Interviewer: The target is the Transcription regulator TrmB N-terminal domain-containing protein from Halobacteria.

Target sequence: MTGEADNRAREEAIEQLTELGLGLYAARTFVGLTVLSRGTAVEVSRTTDVPRTRVYDAVEELSEAGLVAIEESTPKRFTPVGGDEAADLLLERYESRVETLRAALSTVEGEHDRS

Starting minibinder: NRLRRVMRRIYRRFRRKHPSFRRRFRYLRRLMRRLMSDEESLDAKDDLLDRFMFALLKLYKEFKDDEEFHKQIDELYEAVKEIDDKIRDEVMAE

A model of the two together, with the target as the first chain:
């Protein structure tokens, strides 16, 4: 029962992260890092279905989104932001995309008015 | 072996296409040679693989507009995965 509920929560988080614009490997990596609290690429690949060789570009995507910090240890370690901070950051990113869309559509509408 | 062949092919194909490619690819080739060496411990090979993958990612981003280069990346990922699988198998055998 508890293990089934934990698995469902992980799958729900992965689904919502992808709907918010993360690649599937990035979403799986973030949830895996949340379970680990702090991990290496090998540890992520053991916790998730993400192959180790794909963890690196997933982490880069997450780092660019501000969702993960990369520690320069040997081996490198990755620390996710907390869930509330992740939600705030992704909401801001989504709002920015909508504002970009609004501006682009305004320009397109201006083209029609000039004809 | 596969990694060596794929790296050689990528080098030949792109060495003259981008002026800085040869210098940047030299680091990757050095890491590859250490990864394939029998003299490195399993822990050292894990670190070398981390360093190889991050160096490859930086090269990928620098040449992000080169579609031909990006098409070659998938085969390189597969070759590196073969090395990682061998490292994992050796760890499990202990």
């Amino acid at each position: 029962m508890t293990g089934e509920a934990d698995n469902r929560a992980r799958e729900e988080a992965i689904e919502q992260l992808t709907e918010l614009g993360l690649g599937l490997y990035a979403a799986r990596t973030f949830v895996g890092l949340t379970v680990l609290s702090r991990g290496t690429a090998v540890e992520v690949s053991r916790t998730t279905d993400v192959p180790r060789t794909r963890v690196y570009d997933a982490v880069e995507e997450l780092s660019e989104a501000g969702l993960v910090a990369i520690e320069e240890s040997t081996p490198k370690r990755f620390t996710p932001v907390g869930g509330d901070e992740a939600a705030d950051l992704l909401l801001e990113r989504y709002e920015s995309r909508v504002e970009t869309l609004r501006a682009a559509l305004s320009t397109v509408e201006g083209e029609h008015d000039r004809s | 072996n596969r990694l060596r062949r794929v790296m050689r092919r990528i080098y030949r194909r792109f060495r003259r296409k981008h002026p800085s490619f040869r210098r940047r690819f030299r680091y990757l080739r050095r890491l590859m040679r250490r990864l394939m060496s029998d003299e490195e411990s399993l822990d050292a090979k894990d670190d070398l693989l981390d360093r190889f993958m991050f160096a490859l990612l930086k090269l990928y981003k620098e040449f992000k507009d080169d579609e031909e280069f990006h098409k070659q990346i998938d085969e390189l990922y597969e070759a590196v995965k073969e090395i990682d699988d061998k490292i994992r198998d050796e760890v499990m055998a202990e």

Designer: Every structure and outcome here is a computed prediction, with no laboratory measurement behind it.

Interviewer: What does L57K do to the binder?

Designer: It ranks far lower. L57, on binder helix 3, rests against the target's Y56 and D57. Lysine might seem to suit that aspartate, but the complex becomes uncertain, which suggests leucine's compact, nonpolar shape matters.

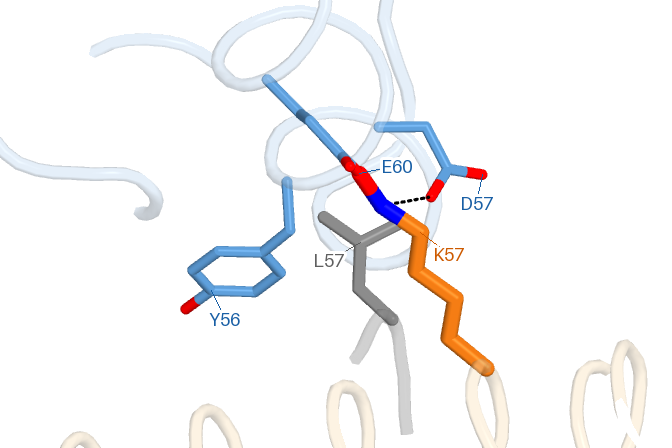
The L57K edit beside target Y56, D57 and E60, with the old side chain gray, the new one orange and target residues blue. Here and below, any dashes link polar atoms that lie close in one sampled model; only those that persist from model to model count as bonds in the text.

Interviewer: And D84F, on helix 4?

Designer: Predicted binding is much worse. D84 forms a salt bridge with the target's R52. Phenylalanine cannot pair with that charge, a likely reason no reliable arrangement emerges.

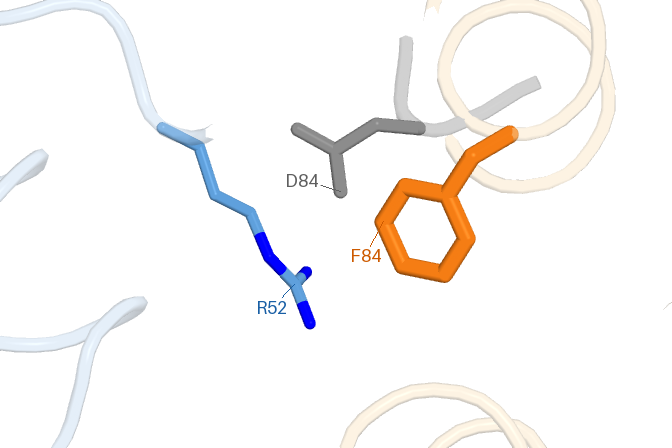
The D84F edit near target R52.

Interviewer: What about L57M?

Designer: This candidate ranks lower. Methionine touches the target's E60 in place of Y56 and D57. Being nonpolar is apparently not enough, and leucine's branched shape may fit better.

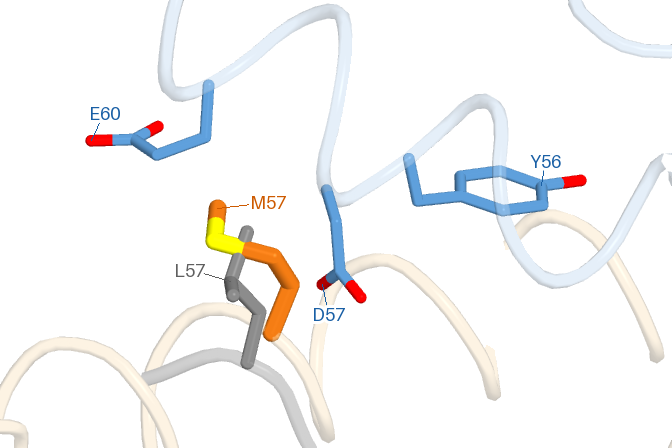
The L57M edit with target Y56, D57 and E60.

Interviewer: How does R88Y fare?

Designer: It is predicted to bind worse. R88, on helix 4, sits near the target's R46 and R52, so removing its positive charge should ease repulsion. Yet the binder's placement becomes doubtful, and the contacts don't explain why.

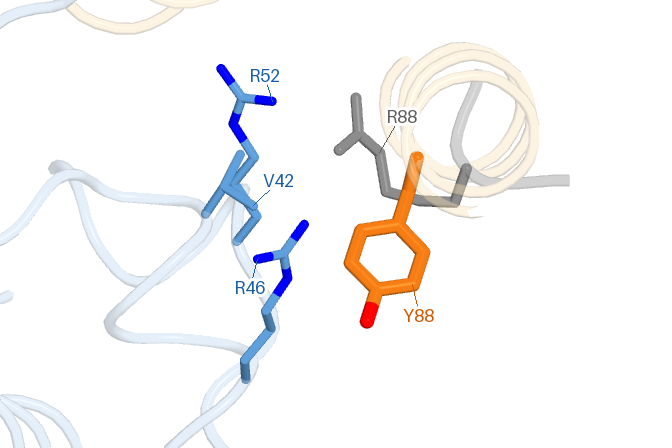
The R88Y edit with target V42, R46 and R52.

Interviewer: And A79F?

Designer: That ranks lower. A79, on helix 4, has no lasting contact with the target, and phenylalanine leaves the complex unsettled. The bulky ring might disturb the binder's own fold, but that is a guess.

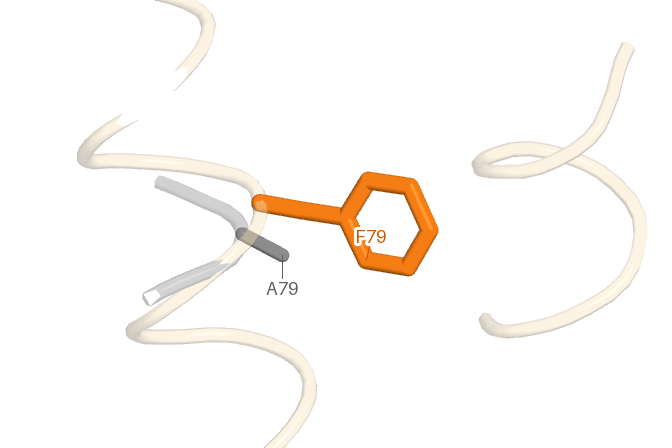
The A79F edit, with no target residue close enough to draw.

Interviewer: Suppose F54M and R88V come together.

Designer: The pair ranks far lower, with no dependable model of the complex. F54, on helix 3, nestles against the target's Y56, K76 and F78. Methionine gives up the ring facing that aromatic patch, though R88V could share the blame.

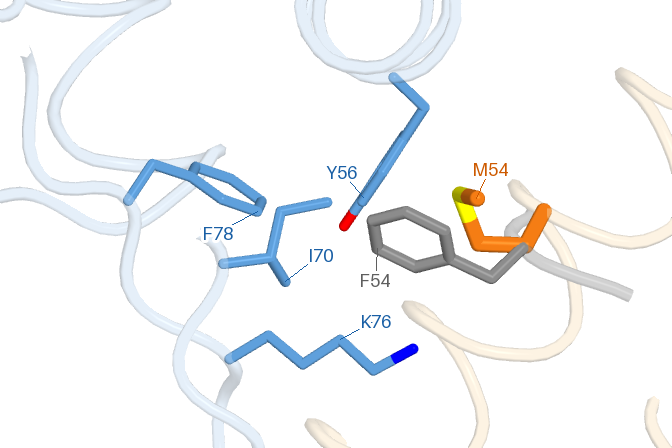
The F54M edit among target Y56, I70, K76 and F78.

Interviewer: What happens with R88F alone?

Designer: It is predicted to bind much worse. As with tyrosine, the charge near the target's arginines goes, yet the docking turns uncertain. An aromatic ring seems unwelcome here.

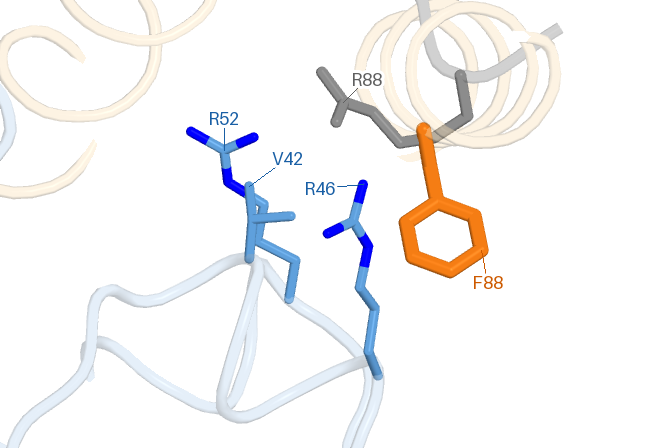
The R88F edit with target V42, R46 and R52.

Interviewer: How about L49T with L57N?

Designer: The ranking drops sharply. On helix 3, L49 leans on the target's R52, and L57 on Y56 and D57. Both become smaller and polar, probably costing nonpolar contact, and no clear binding mode remains. Their effects can't be separated.

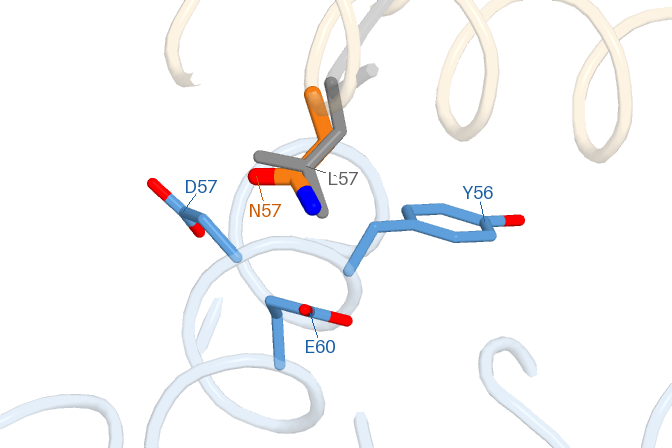
The L57N edit, laid onto the earlier design's pose, with target Y56, D57 and E60.

Interviewer: And Y77W?

Designer: It ranks lower. Y77, on helix 4, lies against the target's R54. Tryptophan is aromatic too, but larger and without the hydroxyl, and either difference might explain why the fit becomes unreliable.

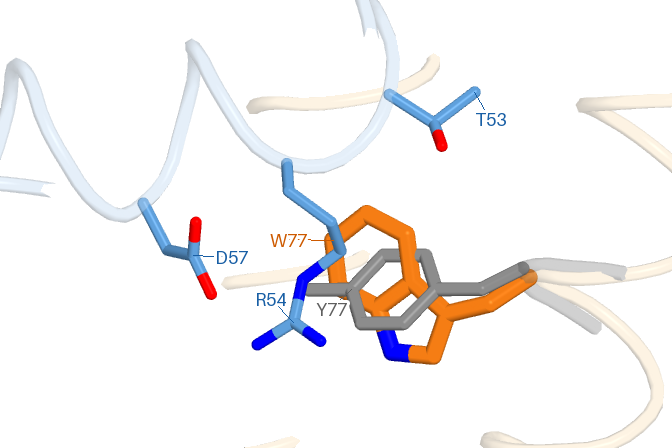
The Y77W edit with target T53, R54 and D57.

Interviewer: What comes of F54P plus D74N?

Designer: Much worse predicted binding, and no trustworthy complex. Proline removes the binder's ring and can kink helix 3. Asparagine removes the charge that D74, on helix 4, pairs with the target's R54. Either could be responsible.

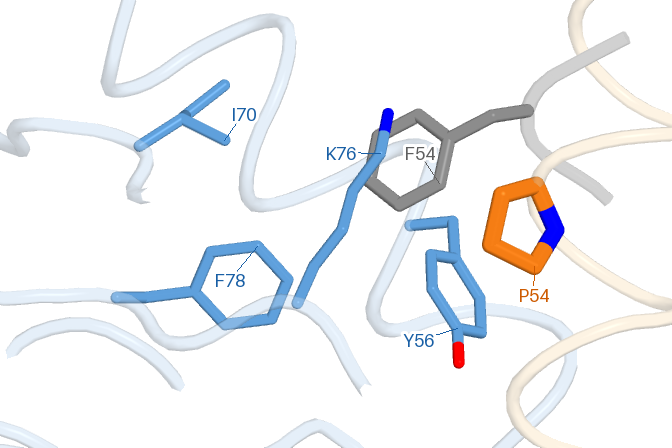
The F54P edit among target Y56, I70, K76 and F78.

Interviewer: What about K61E?

Designer: It ranks far lower. K61, on helix 3, makes salt bridges with the target's E60 and E64. Glutamate would turn that attraction into repulsion, which fits the loss of a well-defined complex.

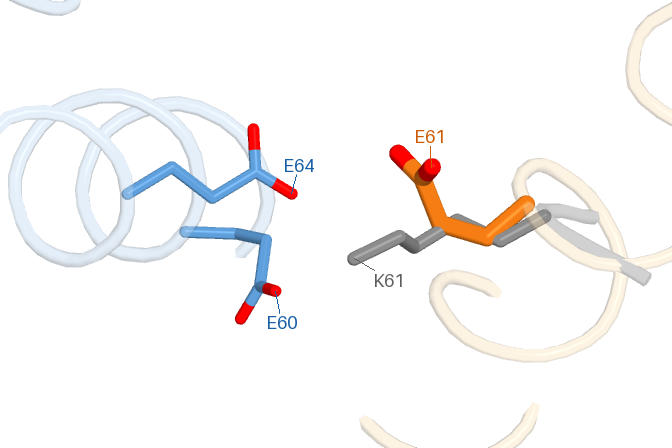
The K61E edit, laid onto the earlier design's pose, with target E60 and E64.

Interviewer: And Y60K?

Designer: This one ranks higher. The binder's Y60, on helix 3, has no consistent partner, while lysine forms a salt bridge with the target's D57. The binder's Y77 also gains contact with target T53. A positive charge appears to suit this acidic stretch, and Y60K is carried forward in the best design so far.

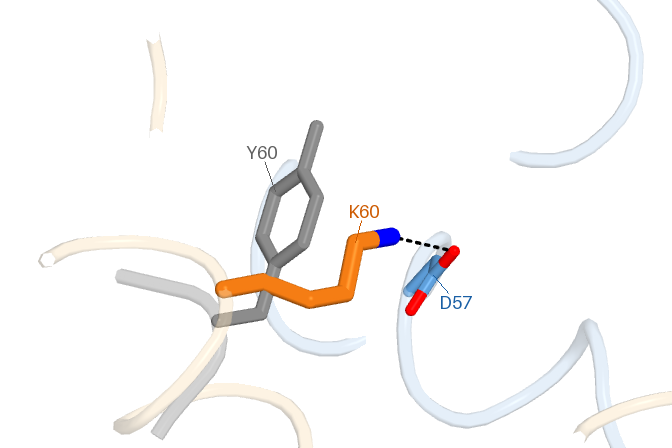
The Y60K edit near target D57.

Interviewer: On that design, what do F54K and K61Y do?

Designer: Together they rank far lower, leaving the binder's position unresolved. Lysine replaces the ring that now meets the target's Y56, I70, K76 and F78, while tyrosine gives up the salt bridges to E60 and E64. Both losses plausibly count.

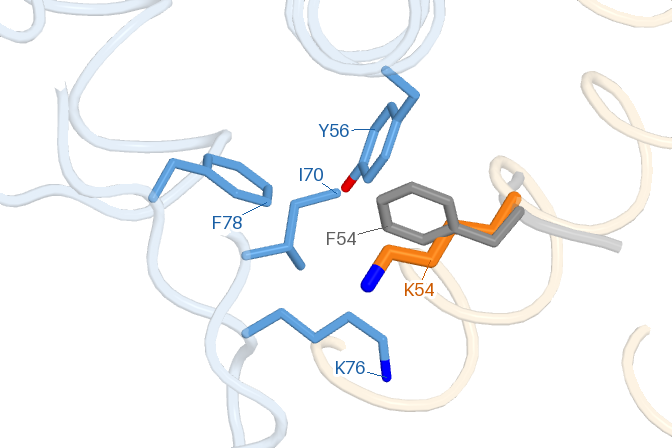
The F54K edit, laid onto the earlier design's pose, with target Y56, I70, K76 and F78.

Interviewer: And L49W with D50E?

Designer: That candidate is predicted to bind much worse. L49 touches the target's R52. D50, beside it on helix 3, pairs with R52 and hydrogen-bonds to Y56 and the backbone of K76. Both replacements are larger, so crowding may be why no convincing fit appears.

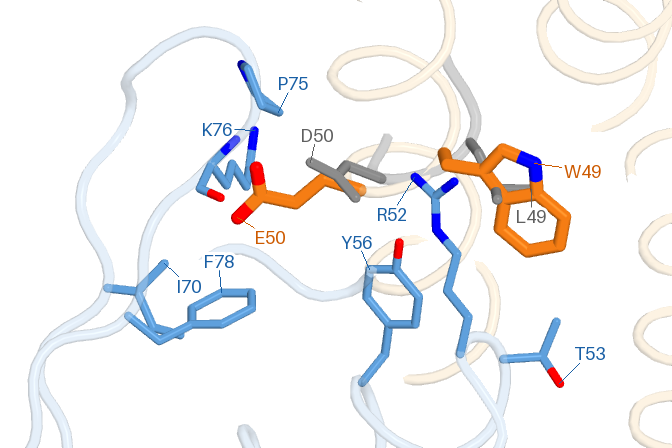
The D50E and L49W edits, laid onto the earlier design's pose, with target residues including R52, Y56 and K76.

Interviewer: How do M53E and Y77N fare together?

Designer: They rank far lower, and the complex is uncertain. M53, on helix 3, covers the target's T53 and Y56. Y77 now meets T53, R54 and D57, hydrogen-bonding to the last. A charged glutamate and a short asparagine probably cannot cover that surface, though neither is assessed alone.

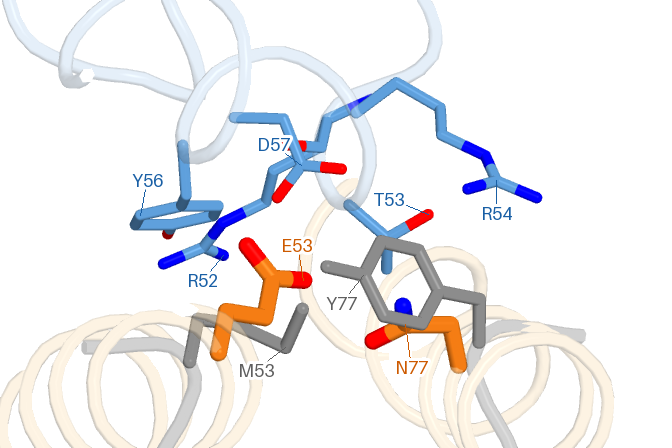
The M53E and Y77N edits, laid onto the earlier design's pose, with target residues including T53, R54, Y56 and D57.

Interviewer: What about F54W with K81D?

Designer: The pair is predicted to bind better. Tryptophan keeps a ring against the target's Y56, K76 and F78, though not I70. On helix 4, K81 only grazes target P51 and T53, whereas aspartate sits against T53 and hydrogen-bonds to it. Meanwhile, the binder's D47 leaves target T74, and D50 loses its bonds to R52 and the K76 backbone. The broader ring or the new hydrogen bond may outweigh those losses. Both edits join the best design so far, and neither can take sole credit.

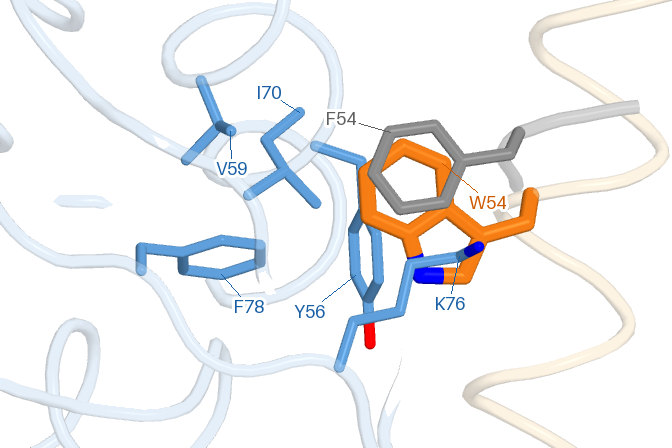
The F54W edit among target Y56, V59, I70, K76 and F78.

Interviewer: From there, what does D50T do?

Designer: It ranks far lower. Threonine keeps the contact and hydrogen bond with the target's Y56, but the binder's D46 loses a backbone hydrogen bond to R52. Aspartate's shape and charge may help hold this region in place, although the contacts only partly explain so large a drop.

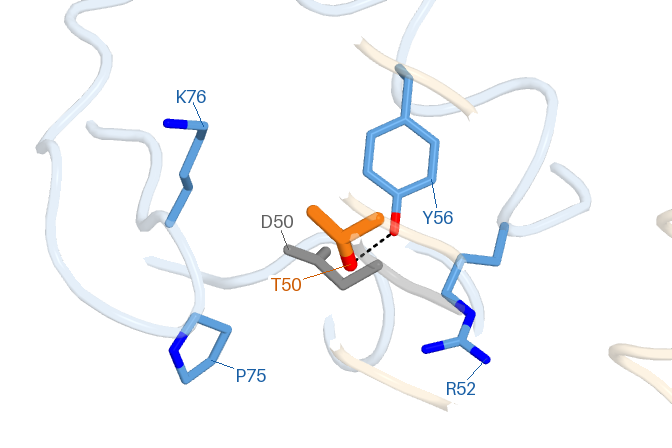
The D50T edit with target R52, Y56, P75 and K76.

Interviewer: And D81L with R88L?

Designer: The ranking is about the same, so neither edit is kept. L81 trades the hydrogen bond to target T53 for nonpolar contact with P51 and T53. Binder position 88 stays peripheral, brushing target R46 instead of S45, and D84 loses some close contact with R52. Gains and losses may cancel.

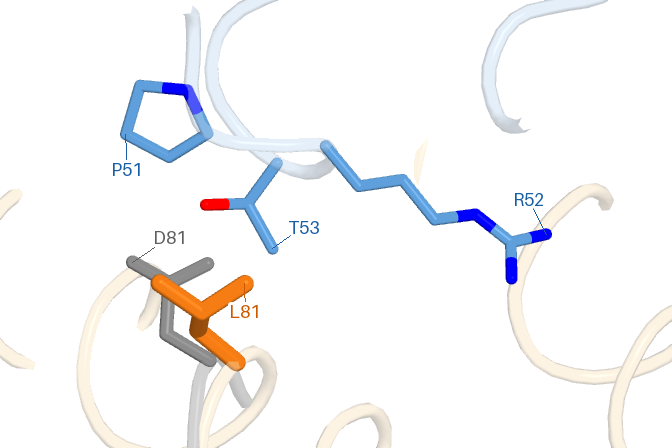
The D81L edit with target P51, R52 and T53.

Interviewer: Which design is best overall?

Designer: The one carrying F54W, Y60K and K81D. It ranks far higher than the start, and its interface is predicted with confidence.

Final sequence: NRLRRVMRRIYRRFRRKHPSFRRRFRYLRRLMRRLMSDEESLDAKDDLLDRFMWALLKLKKEFKDDEEFHKQIDELYEAVDEIDDKIRDEVMAE

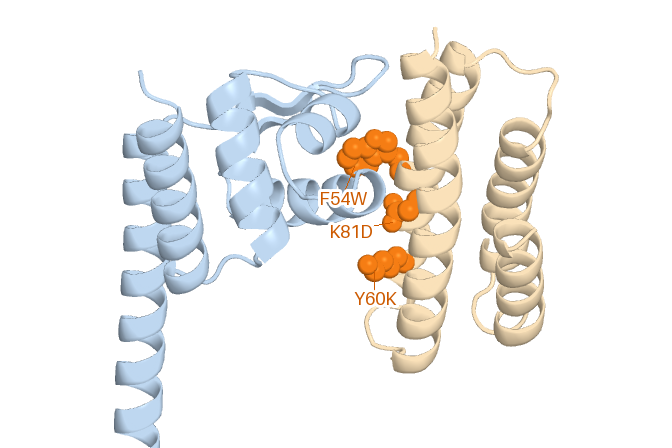
The whole final complex, with the target pale blue, the binder pale orange and side chains that differ from the start as orange spheres.

Interviewer: What does this target want from a binder?

Designer: The predictions favor a nonpolar center on helices 3 and 4, flanked by matching charges. Binder position 54 suits an aromatic ring against the target's Y56, K76 and F78. L49, M53, L57, Y77 and V80 supply further close contact, and leucine is preferred to lysine or methionine at 57.

Around that center, the binder's acidic D46 and D84 pair with target R52, and D74 with R54. Its basic K60 and K61 pair with target D57 and E60. Aspartate is favored at 50, beside target Y56. Position 81 seems able to meet target T53 with either aspartate or leucine, though both come with a second edit.

The predictions argue against removing or reversing the paired charges, making the nonpolar center more polar, putting tryptophan at 77, or adding aromatic rings at 79 and 88.